The starting design was an 80-residue minibinder containing both helices and strands, and it had no well-defined position on its target, a Roadblock/LAMTOR2 domain-containing protein from Gammaproteobacteria. All structures and binding outcomes described here were predicted by computation, and none was measured in an assay.

Target sequence: MSTTCQDEIRSILRLLKTSTQSDIIGACVVSTDGYLMASQMSTEIDGDRFSSMCASLLALARQMLTEVDIGEMQQVMVMGSNGISVLTYAGQNSVLALTTSPKAIQGRVLMESKRAAREIRRILEGDE

Starting binder sequence: MSAFEEFARMMEEIRQAPPEEREELAEEAFEFARKNPELYSSDGVNAEFLVIIVDGRRYLVTPAVGRRSGPLYPSVIQLN

Here is the predicted structure of the unmutated complex.
Amino acid sequence: MSTTCQDEIRSILRLLKTSTQSDIIGACVVSTDGYLMASQMSTEIDGDRFSSMCASLLALARQMLTEVDIGEMQQVMVMGSNGISVLTYAGQNSVLALTTSPKAIQGRVLMESKRAAREIRRILEGDE
Amino acid sequence: MSAFEEFARMMEEIRQAPPEEREELAEEAFEFARKNPELYSSDGVNAEFLVIIVDGRRYLVTPAVGRRSGPLYPSVIQLN
């Protein structure tokens, strides 16, 4: 991924954190292989470890959906005691991951994540 | 009664509820989970729970409670 693509994606991630009035406290884009591609996370979070865990989670979730034949997974929301994480595919090979405060409005976060992931997909895969 | 037993009861309550009540019951279950952080352990005995979204439909995937007699599969509950 070029440095220009990386800068564009970081700008999208910054806008996410601003436009939702602080319910989104961290955002990153990771590859489905578990590599960090762009980050607006707290510096206290190990981005490489987090990226690897996101990839593992998606693989497990996909495996579970195969068991119940529900269709193609688009988003996963992980409910934590101190907030939620939302993972949204941004194309075939990348995932937008968000973390939120515990007061986040789930529907808004899902919608904002889907919108941002679509823009990231355009940057990474193009509309060609 | 353990937090896991109470949470399992709440999941069954959601499953048995009419579809229009499920999101409110799920919110109660999520608030219960916030107060009981042992439900989020990843030590291999407890499964974390997920909400998976397919075309705007929300599916609660309940944790499989440890090994017991009989097969234990995670349940999938459509919330909307």

Each design was made from, and compared with, the best binder up to that point, called the parent. Every swap was in the binder.

## Design 1: F49→I

With F49→I, the binder was predicted to bind the target more avidly. It now took up a defined pose, in which I49, in its first strand, lay against target M79 and shared a backbone hydrogen bond with it. Isoleucine branches close to the backbone and favors an extended chain, which may have helped this strand pair with the target's. This design became the parent.

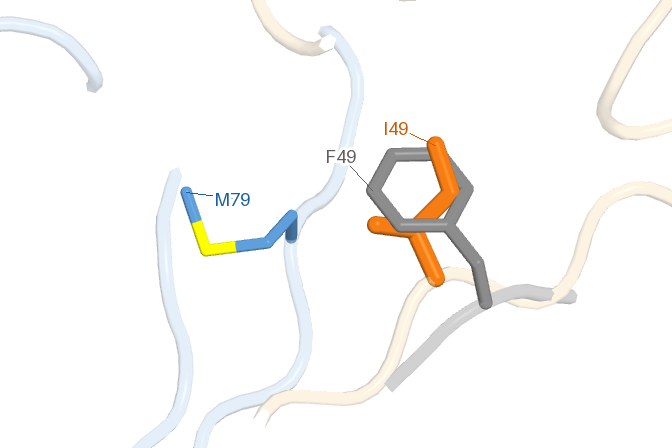
F49→I beside target M79, with the old side chain gray, the new one orange and the target blue. Only one of the repeated predictions is pictured each time, with dashes for its possible hydrogen bonds; the text follows the consensus of the predictions, so the two can differ.

## Design 2: P63→F

The P63→F variant was expected to gain affinity. In the binder's second strand, proline had touched only target M64, whereas phenylalanine reached both L60 and M64, a turn apart on a target helix. Binder L50 also gained contact with target V76. The larger ring probably covered this nonpolar surface better, and removing proline may have steadied the strand. The swap was carried forward.

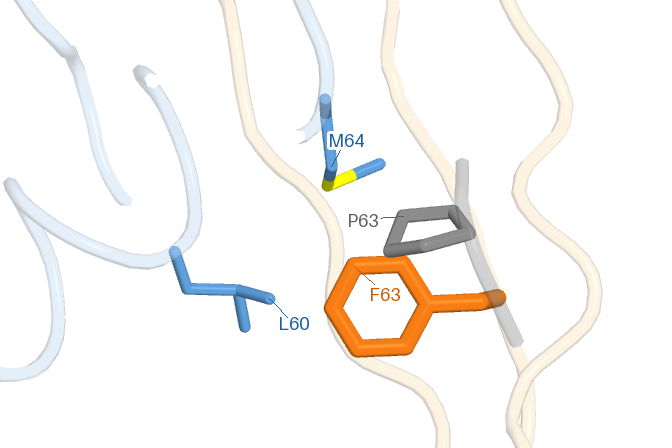
P63→F with target L60 and M64.

## Design 3: I53→T + V54→E

Relative to the parent, modelled binding deteriorated with I53→T + V54→E. In the first strand, I53 had formed backbone hydrogen bonds with target Q74 and Q75 and rested on Q75 and L110, while V54 had lain along target loop residues I70, G71 and E72.

The pose shifted: T53 met target I70, and E54 touched target E72 and Q74, bonding to the backbone of E72. Binder E48 and L50 gained backbone bonds to target M79 and M77 respectively, while binder Y40 and I49 lost their bonds to M79. The more polar strand appeared to have slipped into a poorer register, though neither swap could be singled out.

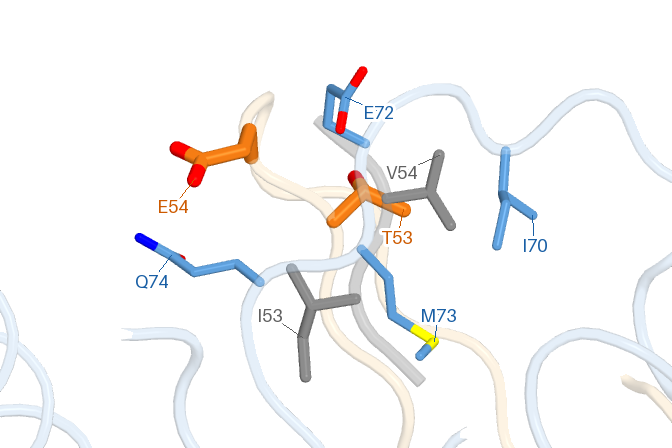
I53→T + V54→E near target I70, E72, M73 and Q74, with the old binder laid onto the new pose.

## Design 4: E27→R + L50→K

Under E27→R + L50→K, computed affinity moved sharply downward, and no reliable pose remained. E27, in the binder's second helix, had only grazed target Q106, but L50, in the first strand, had nestled against target L57, V76 and V78. A charge in that nonpolar patch seemed the likelier cause, although the pair alone could not establish it.

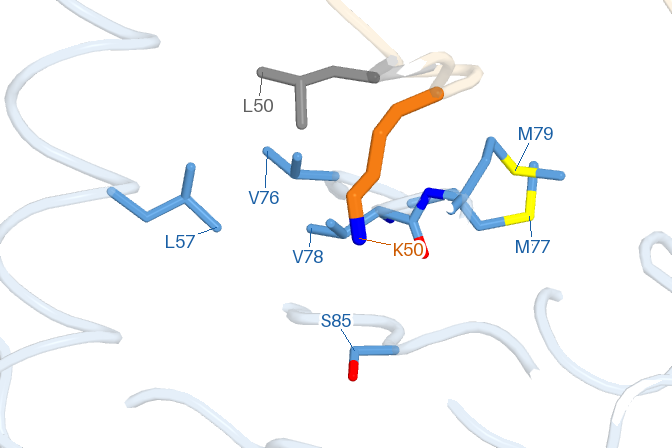
L50→K laid onto the parent's pose, among target residues including L57, V76 and V78.

## Design 5: L50→K

With L50→K alone, the binder was predicted to bind far less avidly. Leucine's fit against target L57, V76 and V78 gave way to an uncertain placement, so this swap was sufficient for a large loss without E27→R. Burying lysine's charged tip presumably cost hydration that these hydrocarbon side chains could not replace.

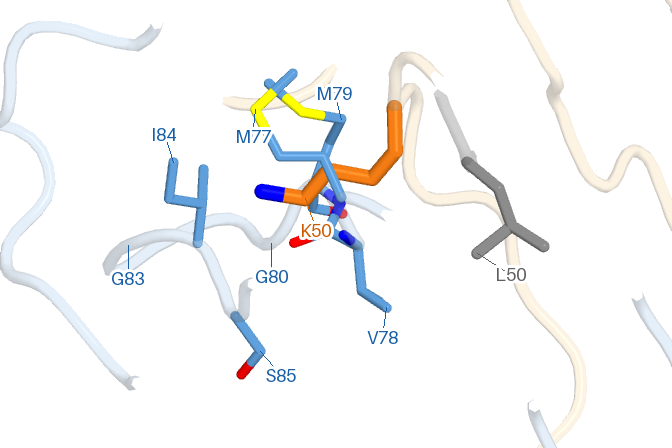
L50→K superimposed on the parent's pose, near target residues including M77, V78 and M79.

## Design 6: R34→K

The R34→K variant was expected to lose affinity. From the second helix, arginine had leaned on target S81, whereas lysine merely brushed target G80, S81 and P102. Binder Y40 also lost its hydrogen bond to the backbone of target M79. Since the charge was conserved, arginine's longer reach or flat end group was probably what had suited this site.

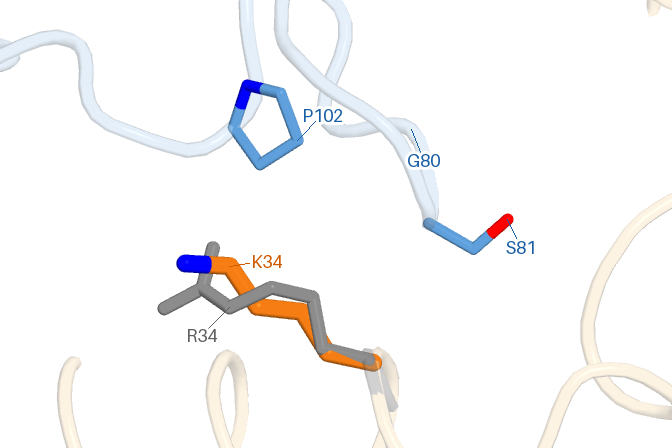
R34→K with target G80, S81 and P102.

## Design 7: Y40→L

Compared with the parent, predicted binding deteriorated greatly with Y40→L. From a binder loop, tyrosine had covered target M79, G80 and S81 and hydrogen-bonded to the M79 backbone. With leucine, the binder found no settled position. Nonpolar bulk alone was apparently no substitute for a flat ring bearing a hydroxyl.

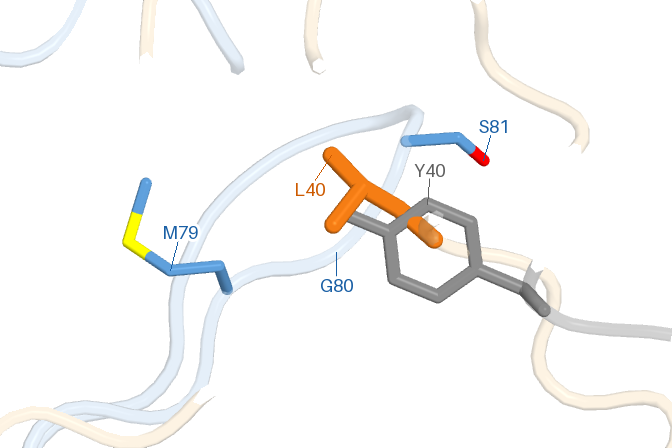
Y40→L beside target M79, G80 and S81.

## Design 8: F30→V + V54→E

Under F30→V + V54→E, modelled affinity fell steeply. F30, in the second helix, had rested on target M79, and V54 on the target loop from I70 to E72, but the variant could not be placed reliably. Valine may have been too short to reach the methionine, and glutamate may have been unwelcome near the acidic target E72. Their shares in the loss were not separated.

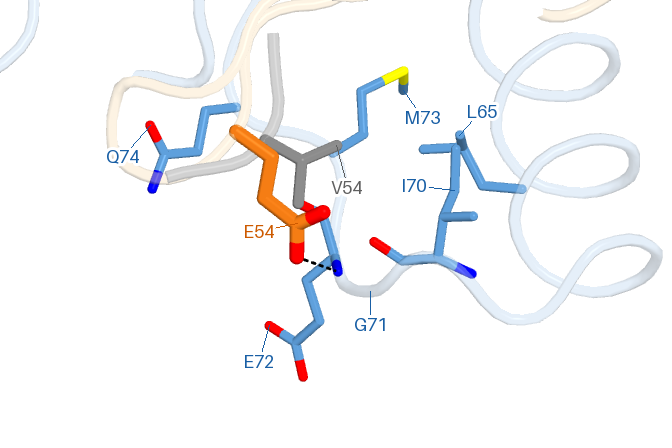
V54→E with target L65 and the stretch from I70 to Q74.

## Design 9: Y40→L + L50→K

With Y40→L + L50→K, the binder was expected to bind much less avidly. The swaps removed both the tyrosine bonded to target M79 and the leucine seated on target L57, V76 and V78, and no clear pose emerged. Each had been damaging alone, and neither rescued the other.

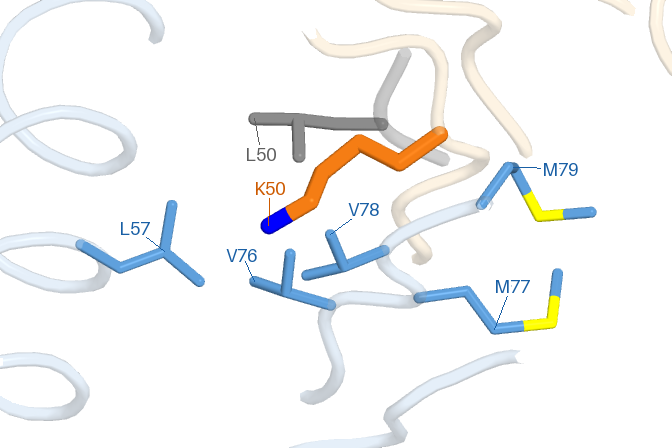
L50→K overlaid on the parent's pose, with target L57 and V76 through M79.

## Design 10: L50→V

The L50→V variant was predicted to lose a great deal of affinity. Although valine is nonpolar and well suited to strands, the binder no longer had a definite position. Together with the lysine result, this suggested that the patch formed by target L57, V76 and V78 required leucine's reach as well as its hydrophobicity.

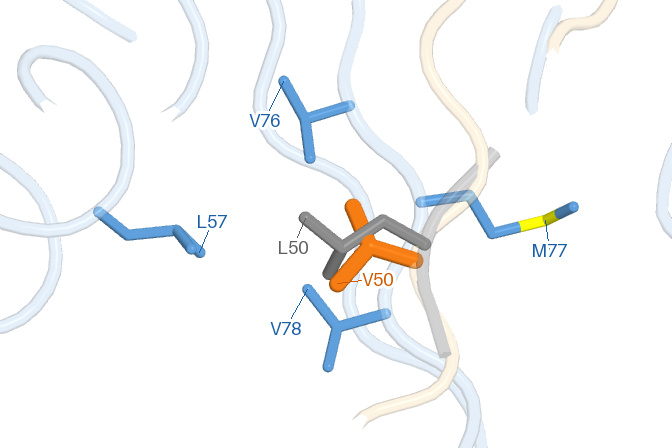
L50→V with target L57, V76, M77 and V78.

## Design 11: F30→W

Relative to the parent, computed binding deteriorated severely with F30→W. Tryptophan still lay against target M79, as phenylalanine had, so the contacts did not explain the loss. The larger ring may have fitted poorly between the binder's helix and the target.

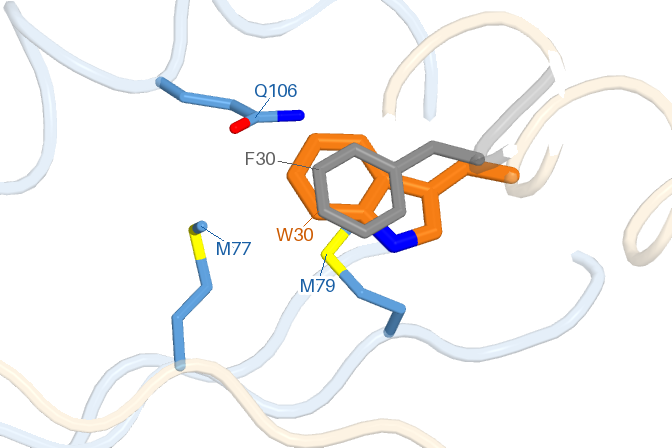
F30→W with target M77, M79 and Q106.

## Design 12: F30→V + L50→K

Under F30→V + L50→K, predicted affinity dropped far below the parent's. The ring that had met target M79 and the leucine that had met target L57, V76 and V78 were both gone, and the pose became uncertain. Because L50→K alone had caused a large loss, little could be learned about valine at binder position 30.

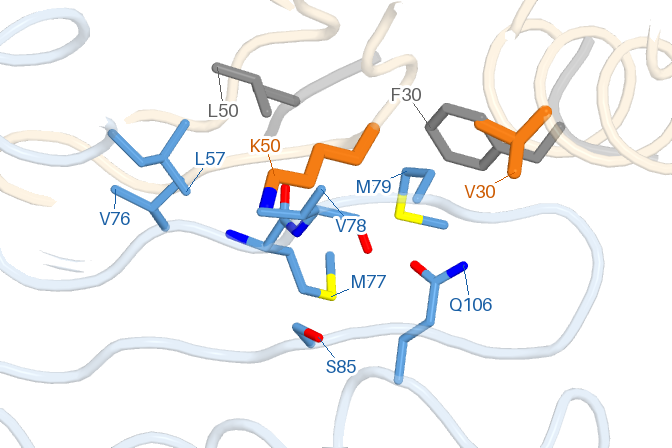
F30→V + L50→K laid onto the parent's pose, with target residues including L57, V76, V78 and M79.

## Design 13: Y40→R

With Y40→R, the binder was modelled as binding far less avidly. Arginine is long and can donate hydrogen bonds, yet no dependable pose survived the removal of tyrosine from target M79, G80 and S81. As leucine had also fared badly, the site seemed to favor a ring and a hydrogen-bond donor held in one rigid shape.

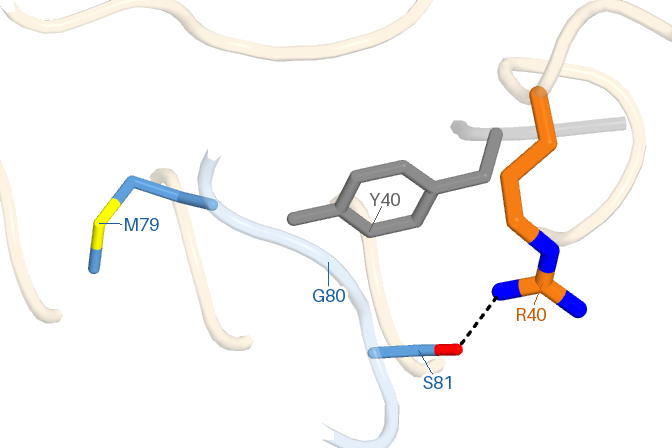
Y40→R beside target M79, G80 and S81.

## Design 14: I52→P

The I52→P variant was expected to suffer a large loss of affinity. From the first strand, I52 had reached into a nonpolar cluster of target A61, L65, M73 and V76. With proline, the binder lacked a clear placement. Proline offers less reach, restricts the backbone and has no amide hydrogen, so it may have disrupted both the packing and the strand itself.

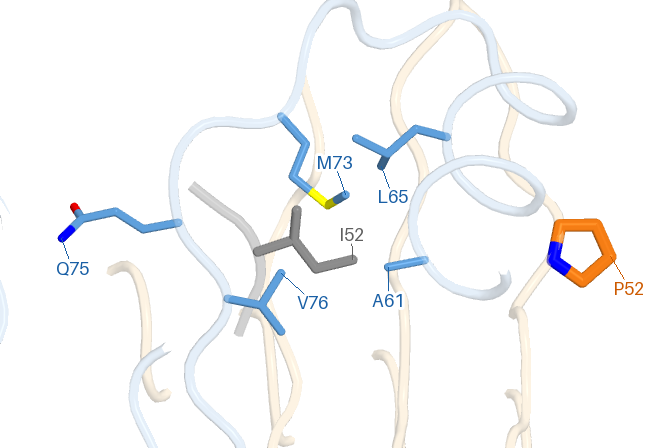
I52→P superimposed on the parent's pose, with target A61, L65, M73, Q75 and V76.

## Design 15: V51→A

Against the parent, predicted binding deteriorated sharply with V51→A. In the first strand, V51 had shared a backbone hydrogen bond with target M77 and touched both M77 and M79. Alanine could in principle have kept the bond, but the pose was no longer well defined. The pairing probably depended on valine's packing, its preference for strands, or both.

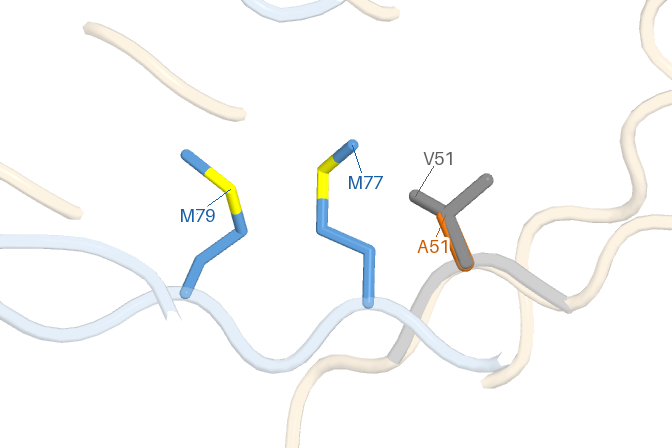
V51→A with target M77 and M79.

## Design 16: E48→V + P71→I

Under E48→V + P71→I, computed affinity moved strongly upward. E48, in the first strand, had made no steady target contact, and V48 only grazed target L57. Binder position 71, in a loop, had no lasting contact before or after. These contacts did not account for so large a gain. Valine may have stabilized the strand or removed a charge near nonpolar surface, and isoleucine may have eased the loop, but neither was tested alone. Both swaps passed into the new parent.

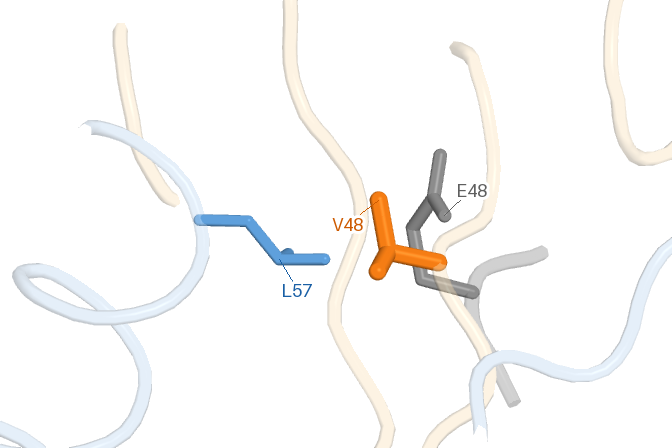
E48→V beside target L57.

## Design 17: I52→K + P74→S

With I52→K + P74→S, the binder was predicted to bind much less avidly, and it lost its defined pose. I52 had sat among target A61, L65, M73 and V76, while binder loop residue P74 had only skimmed target M64. A charge in the nonpolar cluster was the more plausible cause, though a contribution from serine could not be excluded.

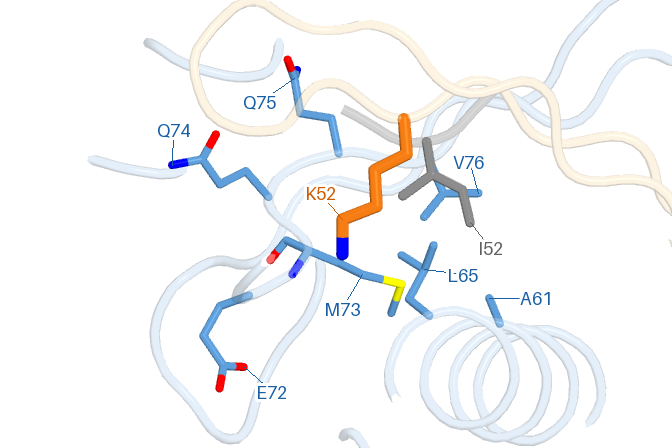
I52→K overlaid on the parent's pose, with target A61, L65 and E72 through V76.

## Design 18: I53→D + F63→V

The I53→D + F63→V variant was expected to lose affinity heavily. D53 kept the backbone bonds to target Q74 and Q75 and formed a salt bridge with target K114, but gave up isoleucine's contact with target L110. V63 still touched target M64 but no longer reached L60. Elsewhere, binder V54 gained contact with target M73, and binder Y40 lost its bond to target M79. The new ion pair apparently could not repay the combined losses.

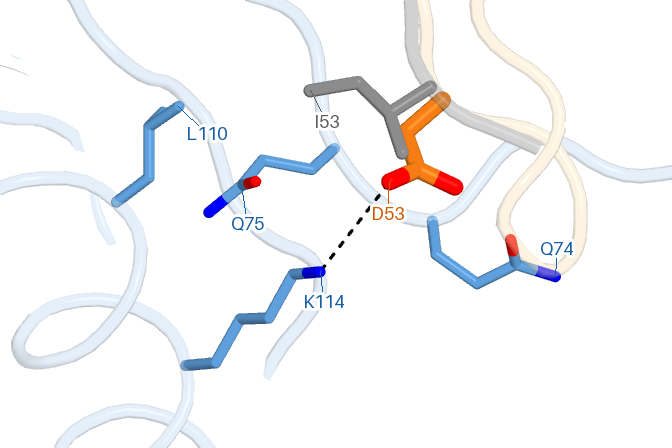
I53→D with target Q74, Q75, L110 and K114.

## Design 19: E27→D + I71→W

Relative to the parent, modelled binding deteriorated with E27→D + I71→W. The shorter D27 lost glutamate's faint contact with target Q106, while W71 reached target L60 from a position that had made no steady contact. Accommodating tryptophan may have strained the loop, or aspartate may have weakened the second helix, but the contacts left the cause open.

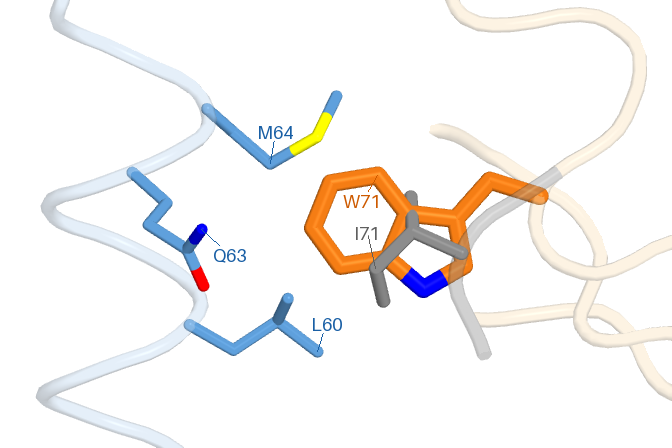
I71→W with target L60, Q63 and M64.

## The resulting binder and its interface

Design 16 was the best overall. It carried F49→I + P63→F + E48→V + P71→I, had a confidently modelled interface, and was predicted to bind far better than the starting design.

Final binder sequence: MSAFEEFARMMEEIRQAPPEEREELAEEAFEFARKNPELYSSDGVNAVILVIIVDGRRYLVTFAVGRRSGILYPSVIQLN

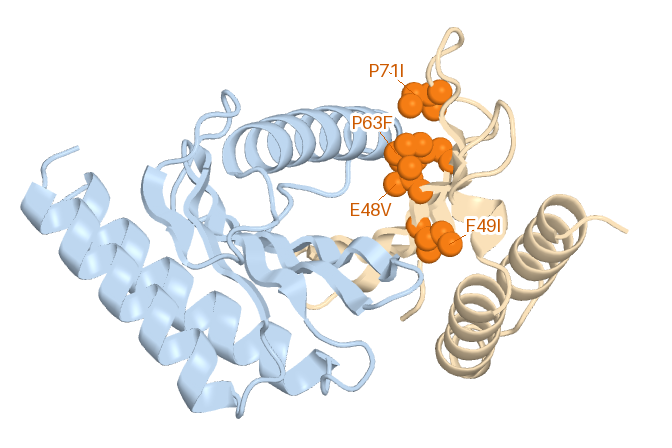
The whole final complex, with the target pale blue, the binder pale orange and the side chains that differ from the start as orange spheres.

The predictions favored a binder strand paired with the target's, through backbone bonds from binder I49, V51 and I53 to target M79, M77, Q75 and Q74. Branched, nonpolar side chains suited these positions. Between them, binder L50 and I52 appeared to need hydrophobic side chains long enough to reach the surface between the target's strand and helix. Binder V54 and Y59 met the target loop around I70, and binder D55 hydrogen-bonded to target Q74.

On the flanks, the predictions favored phenylalanine at binder position 30 against target M79, tyrosine at 40 bonded to that residue's backbone, and arginine over lysine at 34. Binder F63 supplied a ring across target L60 and M64, with binder V61 also resting on M64. Binder V48 and I71 were favored as a pair despite little direct contact.

The changes to avoid, by these predictions, were charge or proline in the nonpolar stretch of the pairing strand, shorter side chains at binder positions 50 and 51, tryptophan at 30, and leucine or arginine at 40. An added salt bridge or aromatic contact was no assurance of better predicted binding when other parts of the binder changed with it.